# A minibinder against a RidA family protein

The target is a RidA family protein from Hyphomicrobiales.

Target sequence: MIDSLNIVRIDPGWAWDDHLSLAPAVSAAGLIYVSGQLALGSDGKLVGADMETQSRQIFRNIDEVLRAGGASLSQVLRITCYVVGFQDYAAYSAVRGEVFGDKPPASTTVGVESLLVRGALLEVDAVALATRD

Starting minibinder: MSEFEKFRAAIRAAKNLDEALEVNRAQLRYVVKNPDFTPEEQRLDREVLAEVERAIKEFAAQQ

Folding the sequences together gives this model.
Amino acid sequence: MIDSLNIVRIDPGWAWDDHLSLAPAVSAAGLIYVSGQLALGSDGKLVGADMETQSRQIFRNIDEVLRAGGASLSQVLRITCYVVGFQDYAAYSAVRGEVFGDKPPASTTVGVESLLVRGALLEVDAVALATRD
Amino acid sequence: MSEFEKFRAAIRAAKNLDEALEVNRAQLRYVVKNPDFTPEEQRLDREVLAEVERAIKEFAAQQ
């Protein structure tokens, strides 16, 4: 019965991601659920040491996952940002504004003690509309 | 010259971290404005981004 729910795994094909026990995203019921993204580059290593650079990489990673599912950043409905401290929130907020412009998604930002990758300043997940003909 | 070729040329000409970061910003802006990439464009975008990521790491290590 679960297979009849038409749940589809979306995989951008990142080589470093093959050993993780989670999907990069899943799609069902007209929505795409994107796993939390860290600022990891194509080699699976952190890109940038500052909030602005890591935020840009995170949104590029979200966009890449979404495009693998036939969508893009323009279809994001909601994001949740988990940030290590709020001292550099303005830099994250500026990148978020650059990405979404006058059509921002629903957004939550919360502070956390730490993230799984050393040096990671934030992690962001997303929910987006799936592409339809 | 395609935008991907322009970004590639710009990142290869970058001489410091600030110049690499400016290419990174411009590429994000292009991606945001262009929700519909062909498969070839998606491939080119990923290749260029990998070059930008590498340049950022290399210049940051020199600081």

All structures and outcomes here are computed predictions, with no assay behind them.

## The target's charged helical face

The first variant is V31F+D45N+I56H. In the binder, the backbone of V31 (helix 2) hydrogen-bonds to target R67, while on helix 3, D45 pairs with target R60 and I56 rests on target V47. The variant shows far poorer predicted binding, with no reliable placement on the target. Neutralizing D45 may contribute, but the mutations cannot be separated. The starting sequence remains the working design.

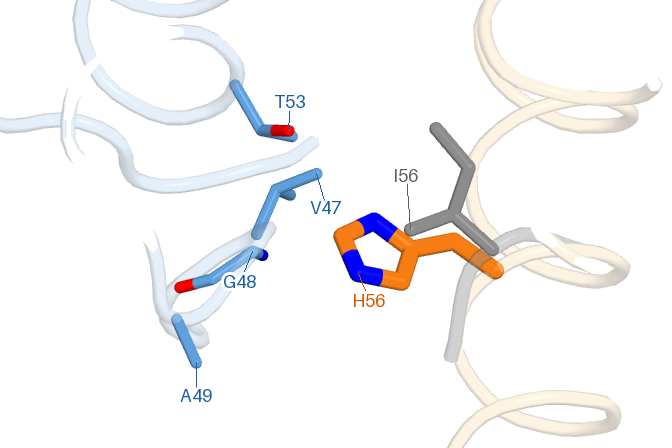
I56H (old side chain gray, new orange) near target V47 and T53 (blue), overlaid on the earlier pose. Dashes in these pictures mark polar contacts in a single prediction; the description keeps to bonds found in a majority of the models.

R29L+V31E+D45R alters the same V31 and D45, plus helix 2's R29, which forms a salt bridge with target E98. Here the call is that predicted binding is sharply down. No dependable complex emerges, plausibly because two salt bridges are removed and an arginine would face target R60.

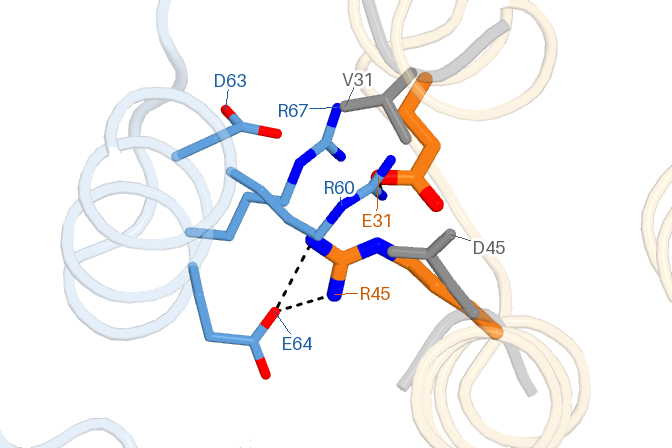
V31E and D45R with target R60, D63, E64 and R67.

Q27E+V32A changes helix 2, where Q27 grazes target R60 and V32 lies against target V99. It underperforms the working design by a wide predicted margin. Yet E27 gains a salt bridge to target R60, A32 still reaches target V99, and binder L28 and V31 pick up target F59 and D63, respectively. These contacts do not explain the decline.

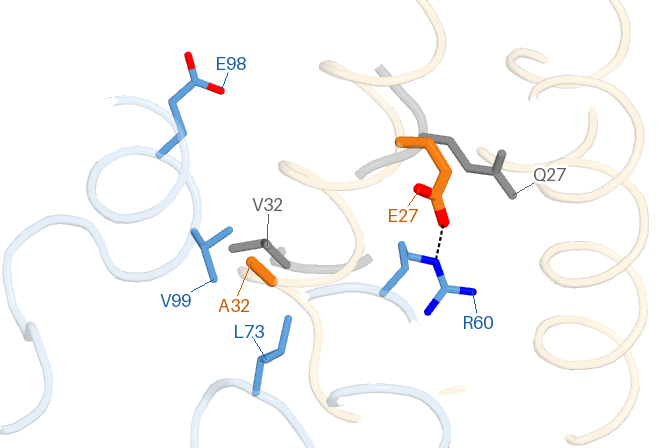
Q27E and V32A with target R60, L73 and V99.

V32A+A50F shortens that valine again and enlarges helix 3's A50, which just brushes target S42. This variant shows poorer predicted binding. F50 settles against target S42 and A32 retains target V99, but binder D45 now lies near the like-charged target D63. That repulsion may cost something, as may the smaller side chain at 32.

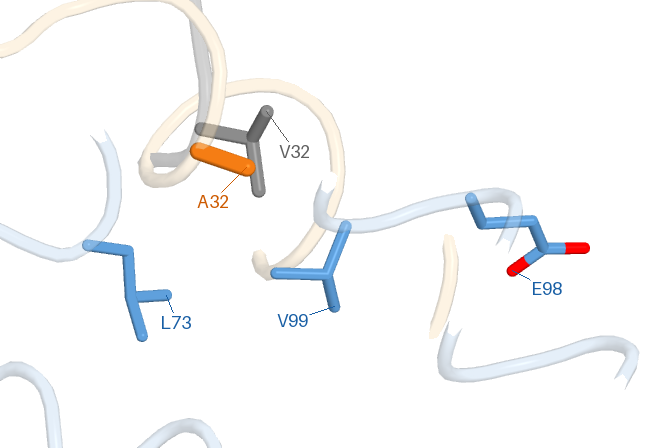
V32A with target L73, E98 and V99.

R46E+K57A replaces two helix 3 residues that form salt bridges, R46 with target E64 and K57 with target D43. Predicted binding is steeply down. A57 makes no lasting contact, and E46 sits against target E64. Turning an attraction into a repulsion is a likely cause.

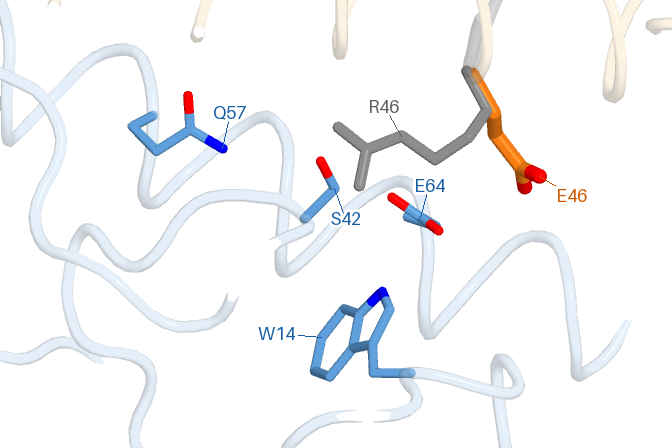
R46E with target Q57 and E64.

## The hydrophobic patch and the loop beside it

L28F+E53Q+K57Q spans both contact helices. Binder L28 lies on target R56, R60 and V99. Binder E53 nestles against target G41, V47 and Q57, hydrogen-bonding to target S42 and Q57, and binder K57 pairs with target D43. The set is predicted to outperform the working design and takes its place.

F28 keeps the leucine's partners and adds target F59 and V95, so the ring probably fills this hydrophobic patch more fully. Q53 preserves the hydrogen bonds without bringing a negative charge near target D43. The gain comes despite losing the salt bridge at 57 and the contacts of binder V31 and F37 with target R67. No single mutation can claim it.

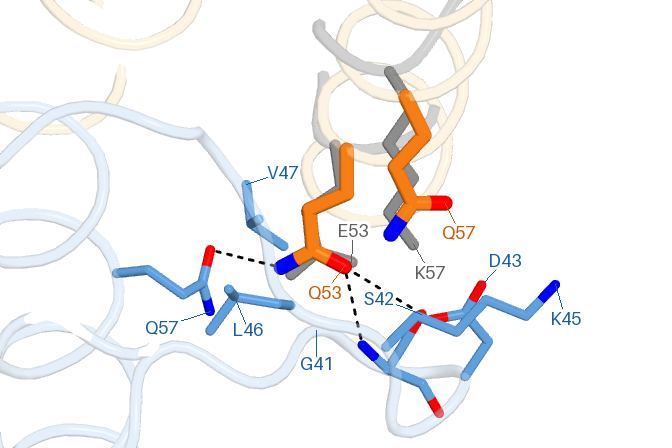
E53Q and K57Q with target G41, S42, D43, V47 and Q57.

## The edges of the interface

L21Y+D36Q+I56Y replaces helix 2's L21, which rests on target T53, the binder loop's D36, which pairs with target R132, and I56, which covers target V47. The variant shows much poorer predicted binding and cannot be placed with confidence. The tyrosines may be too bulky, or the lost charge pair may matter.

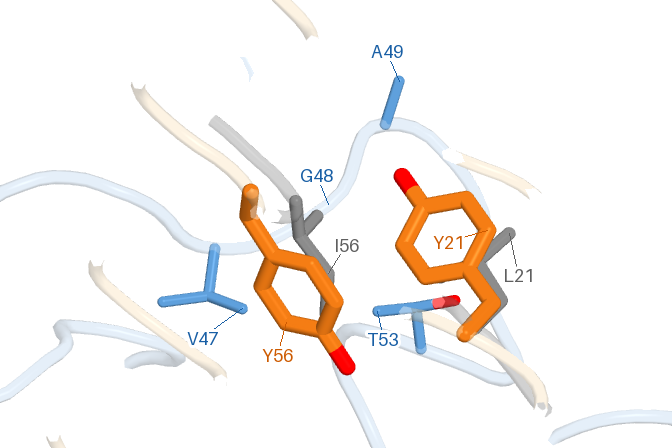
L21Y and I56Y with target V47, G48 and T53.

F28E+D36W changes the ring on the target's hydrophobic patch and the aspartate paired with target R132. The computed call is that binding is far down, leaving no trustworthy pose. Burying a carboxylate against target F59, V95 and V99 would probably be costly.

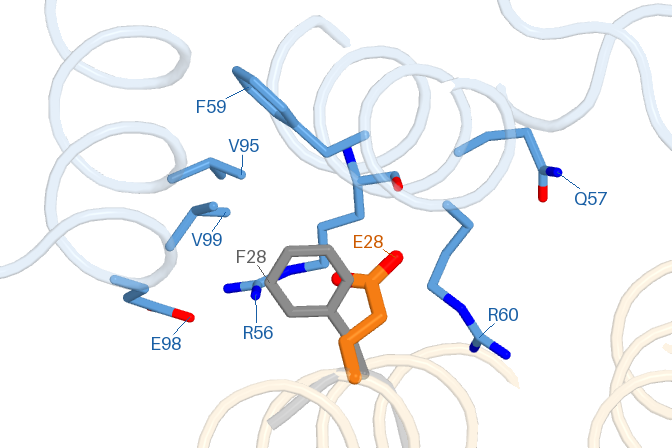
F28E with target F59, V95 and V99, overlaid on the earlier pose.

## Around target R60 and R67

Q27F+V48T+L49F involves Q27, which skims target R60, and two helix 3 residues: V48, with no steady target partner, and L49, which lies against that arginine. It falls far short of the working design in prediction, and its position on the target is uncertain. A ring at 49 may crowd target R60, while threonine at 48 may weaken the helix.

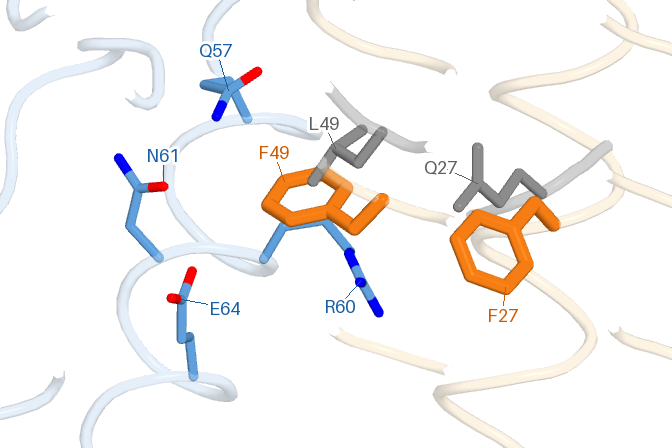
Q27F and L49F with target R60 and E64.

Q27E+F28Q+Q57I alters the glutamine beside target R60, the ring on the hydrophobic patch, and binder Q57, which lightly touches the target loop from D43 to V47. The variant shows far poorer predicted binding and no well-defined complex. Polar glutamine is probably an inadequate substitute for the ring.

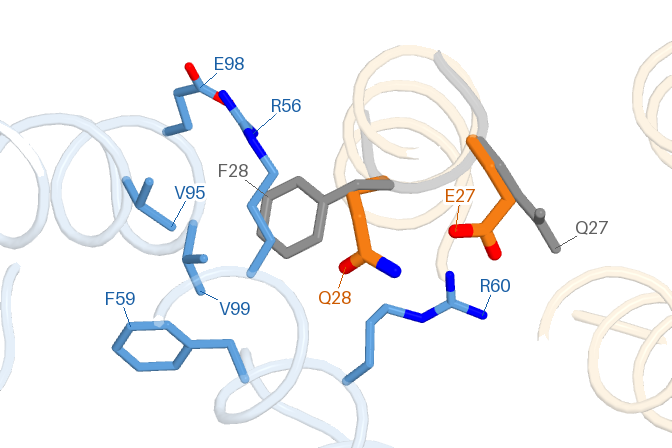
Q27E and F28Q with target R60, F59 and V99, overlaid on the earlier pose.

In L21K+R29F+N34P, the outgoing leucine touches target T53, the arginine pairs with target E98 while lying near target R56, and the loop asparagine grazes target R67. Predicted binding is heavily down, with no credible placement. Losing the salt bridge could be responsible, as could proline's restriction of the loop.

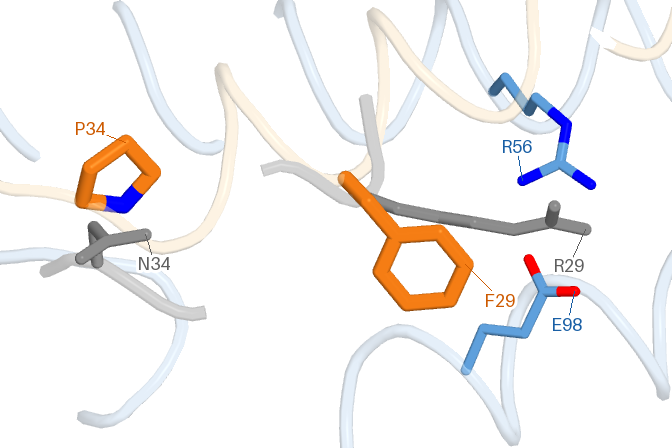
R29F and N34P with target R56 and E98.

N34A+R46S+L49F replaces binder residues that respectively brush target R67, pair with target E64 and lie on target R60. It is predicted to trail the working design by far, and its pose is unresolved. Serine cannot supply the charge pair, and F49 may again be too large.

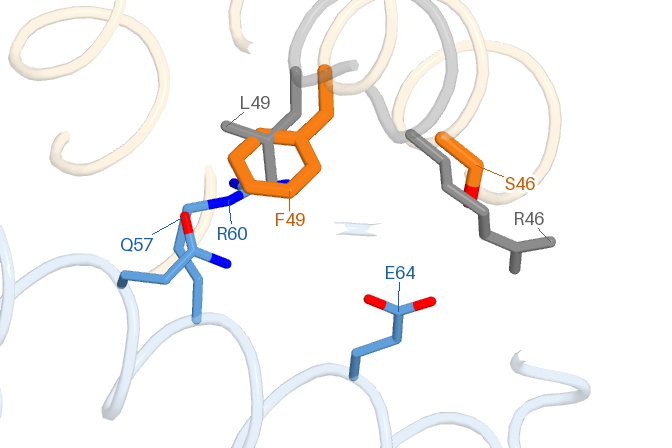
R46S and L49F with target R60 and E64.

R8Q+Q27F changes R8 on helix 1, which has no steady target contact, and Q27, at the fringe of target R60. The variant shows better predicted binding and becomes the working design. Q8 still has no partner, and F27 only skims the arginine. Elsewhere, binder F37 returns to target R67, and binder Q57 hydrogen-bonds to the backbone of target L46. The benefit may therefore be indirect, through a subtle resettling of the binder. Q27F's earlier setback probably owes more to V48T or L49F.

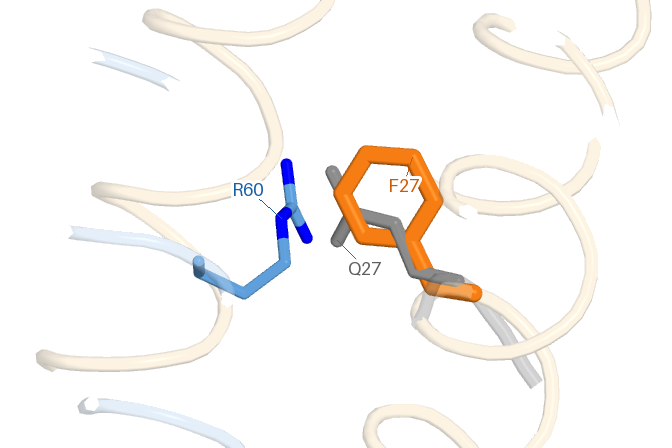
Q27F beside target R60.

## Helix 2 over target V99

F28A+K33Y+N34T changes the ring on the hydrophobic patch, helix 2's K33, which has no regular target partner, and N34, whose backbone now hydrogen-bonds to target R67. The call is a large drop in predicted binding, without a reliable pose. Alanine would likely leave the patch mostly uncovered.

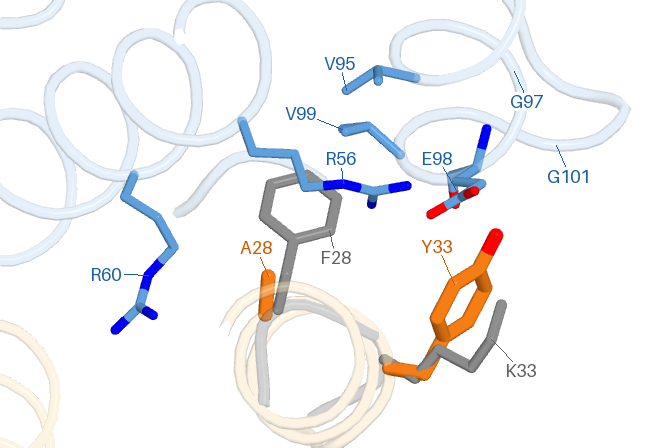
F28A and K33Y with target V95, E98 and V99, overlaid on the earlier pose.

V32M+R46Y+A50I replaces V32, now only lightly touching target L73, E98 and V99, along with R46, paired with target E64, and A50, next to target S42. It greatly underperforms the working design in prediction and yields no convincing complex. The missing salt bridge is again a suspect, though added bulk at 32 or 50 could contribute.

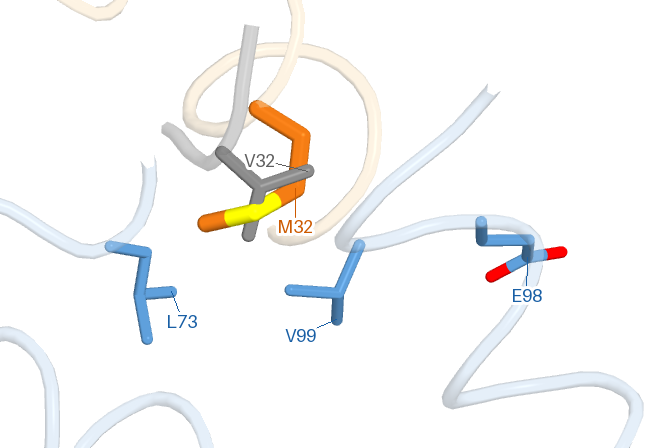
V32M with target L73, E98 and V99.

F28W+D45G enlarges the ring lying on target F59, V95 and V99 and removes the aspartate paired with target R60. The variant shows much poorer predicted binding, and its placement is doubtful. Tryptophan may overfill the patch, but glycine both loses the charge and tends to loosen a helix, so the ring's size is not tested cleanly.

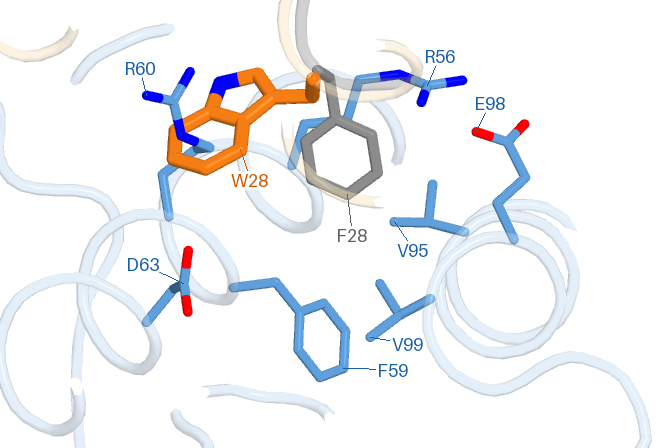
F28W with target F59, R60 and V99, overlaid on the earlier pose.

## Helix 3 along the target loop

F27R+Q57V changes F27, at the edge of target R60, and binder Q57, which hydrogen-bonds to the backbone of target L46. Computed binding is markedly down, with no dependable pose. Valine's side chain cannot form that bond, and R27 may repel the target arginine.

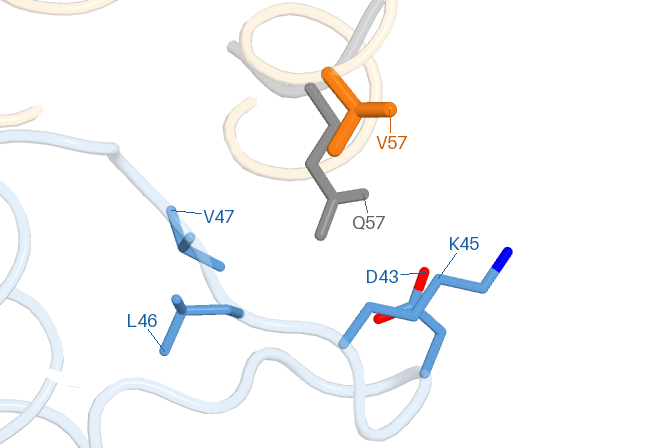
Q57V with target K45, L46 and V47, overlaid on the earlier pose.

Q53F+Q57M replaces the binder glutamines that hydrogen-bond to the target, Q53 to S42 and Q57, and binder Q57 to the L46 backbone. The pair ranks far below the working design in predicted binding and has no clear placement. Nonpolar side chains would probably leave those polar target groups unsatisfied.

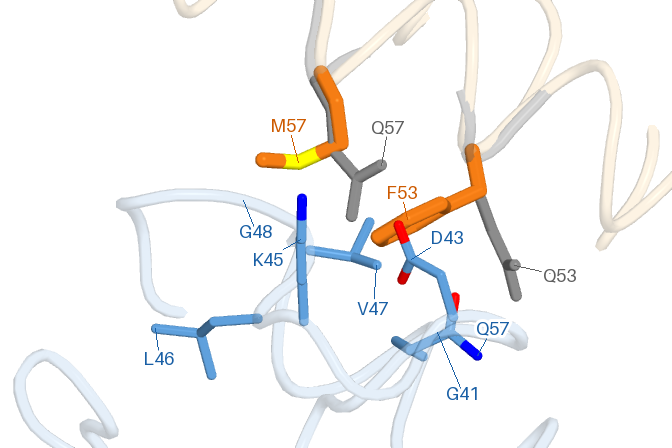
Q53F and Q57M with target G41, L46, V47 and Q57, overlaid on the earlier pose.

F28L+Q57R restores leucine where the ring covers the hydrophobic patch and replaces the glutamine bonded to target L46. The variant shows far poorer predicted binding, with no secure pose. The starting design docks with leucine at 28 and a positive residue at 57, so the size of this drop is not readily explained, though reduced coverage of the patch may contribute.

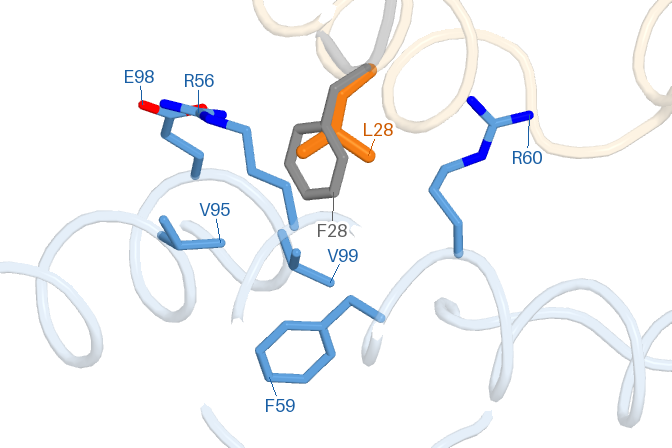
F28L with target F59, V95 and V99, overlaid on the earlier pose.

## The interface as a whole

The best design carries R8Q+Q27F+L28F+E53Q+K57Q. It is predicted to bind far better than the starting sequence, with a confidently modelled interface.

Final sequence: MSEFEKFQAAIRAAKNLDEALEVNRAFFRYVVKNPDFTPEEQRLDREVLAEVQRAIQEFAAQQ

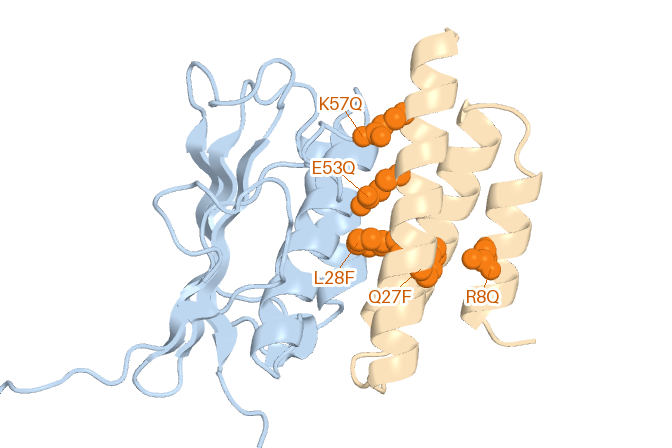
The final complex, with the target pale blue, the binder pale orange and the changed side chains as orange spheres.

Because mutations always come in groups, preferences at single positions remain inferences. The predictions favor phenylalanine at binder position 28, seated on target F59, V95 and V99 and flanked by target R56 and R60. At the target loop they favor neutral hydrogen-bonding side chains, with glutamine at 53 reaching target S42 and Q57, and glutamine at 57 reaching the target L46 backbone.

Complementary charges surround these anchors: binder R25 with target E52, R29 with target E98, D45 with target R60, and R46 with target E64. Medium-sized aliphatic residues at binder positions 21, 49 and 56 cover target T53, R60 and V47, while the binder loop holds target R67 through backbone hydrogen bonds and F37. F27 and Q8 are favored as a pair, with little direct contact.

The predictions disfavor variants that remove or reverse the charges at 29, 45 or 46, replace F28, make 53 or 57 nonpolar, shrink V32, or put rings at 21, 49 or 56. An added contact is no guarantee either, since the variant that gains a salt bridge at 27 still has far poorer predicted binding.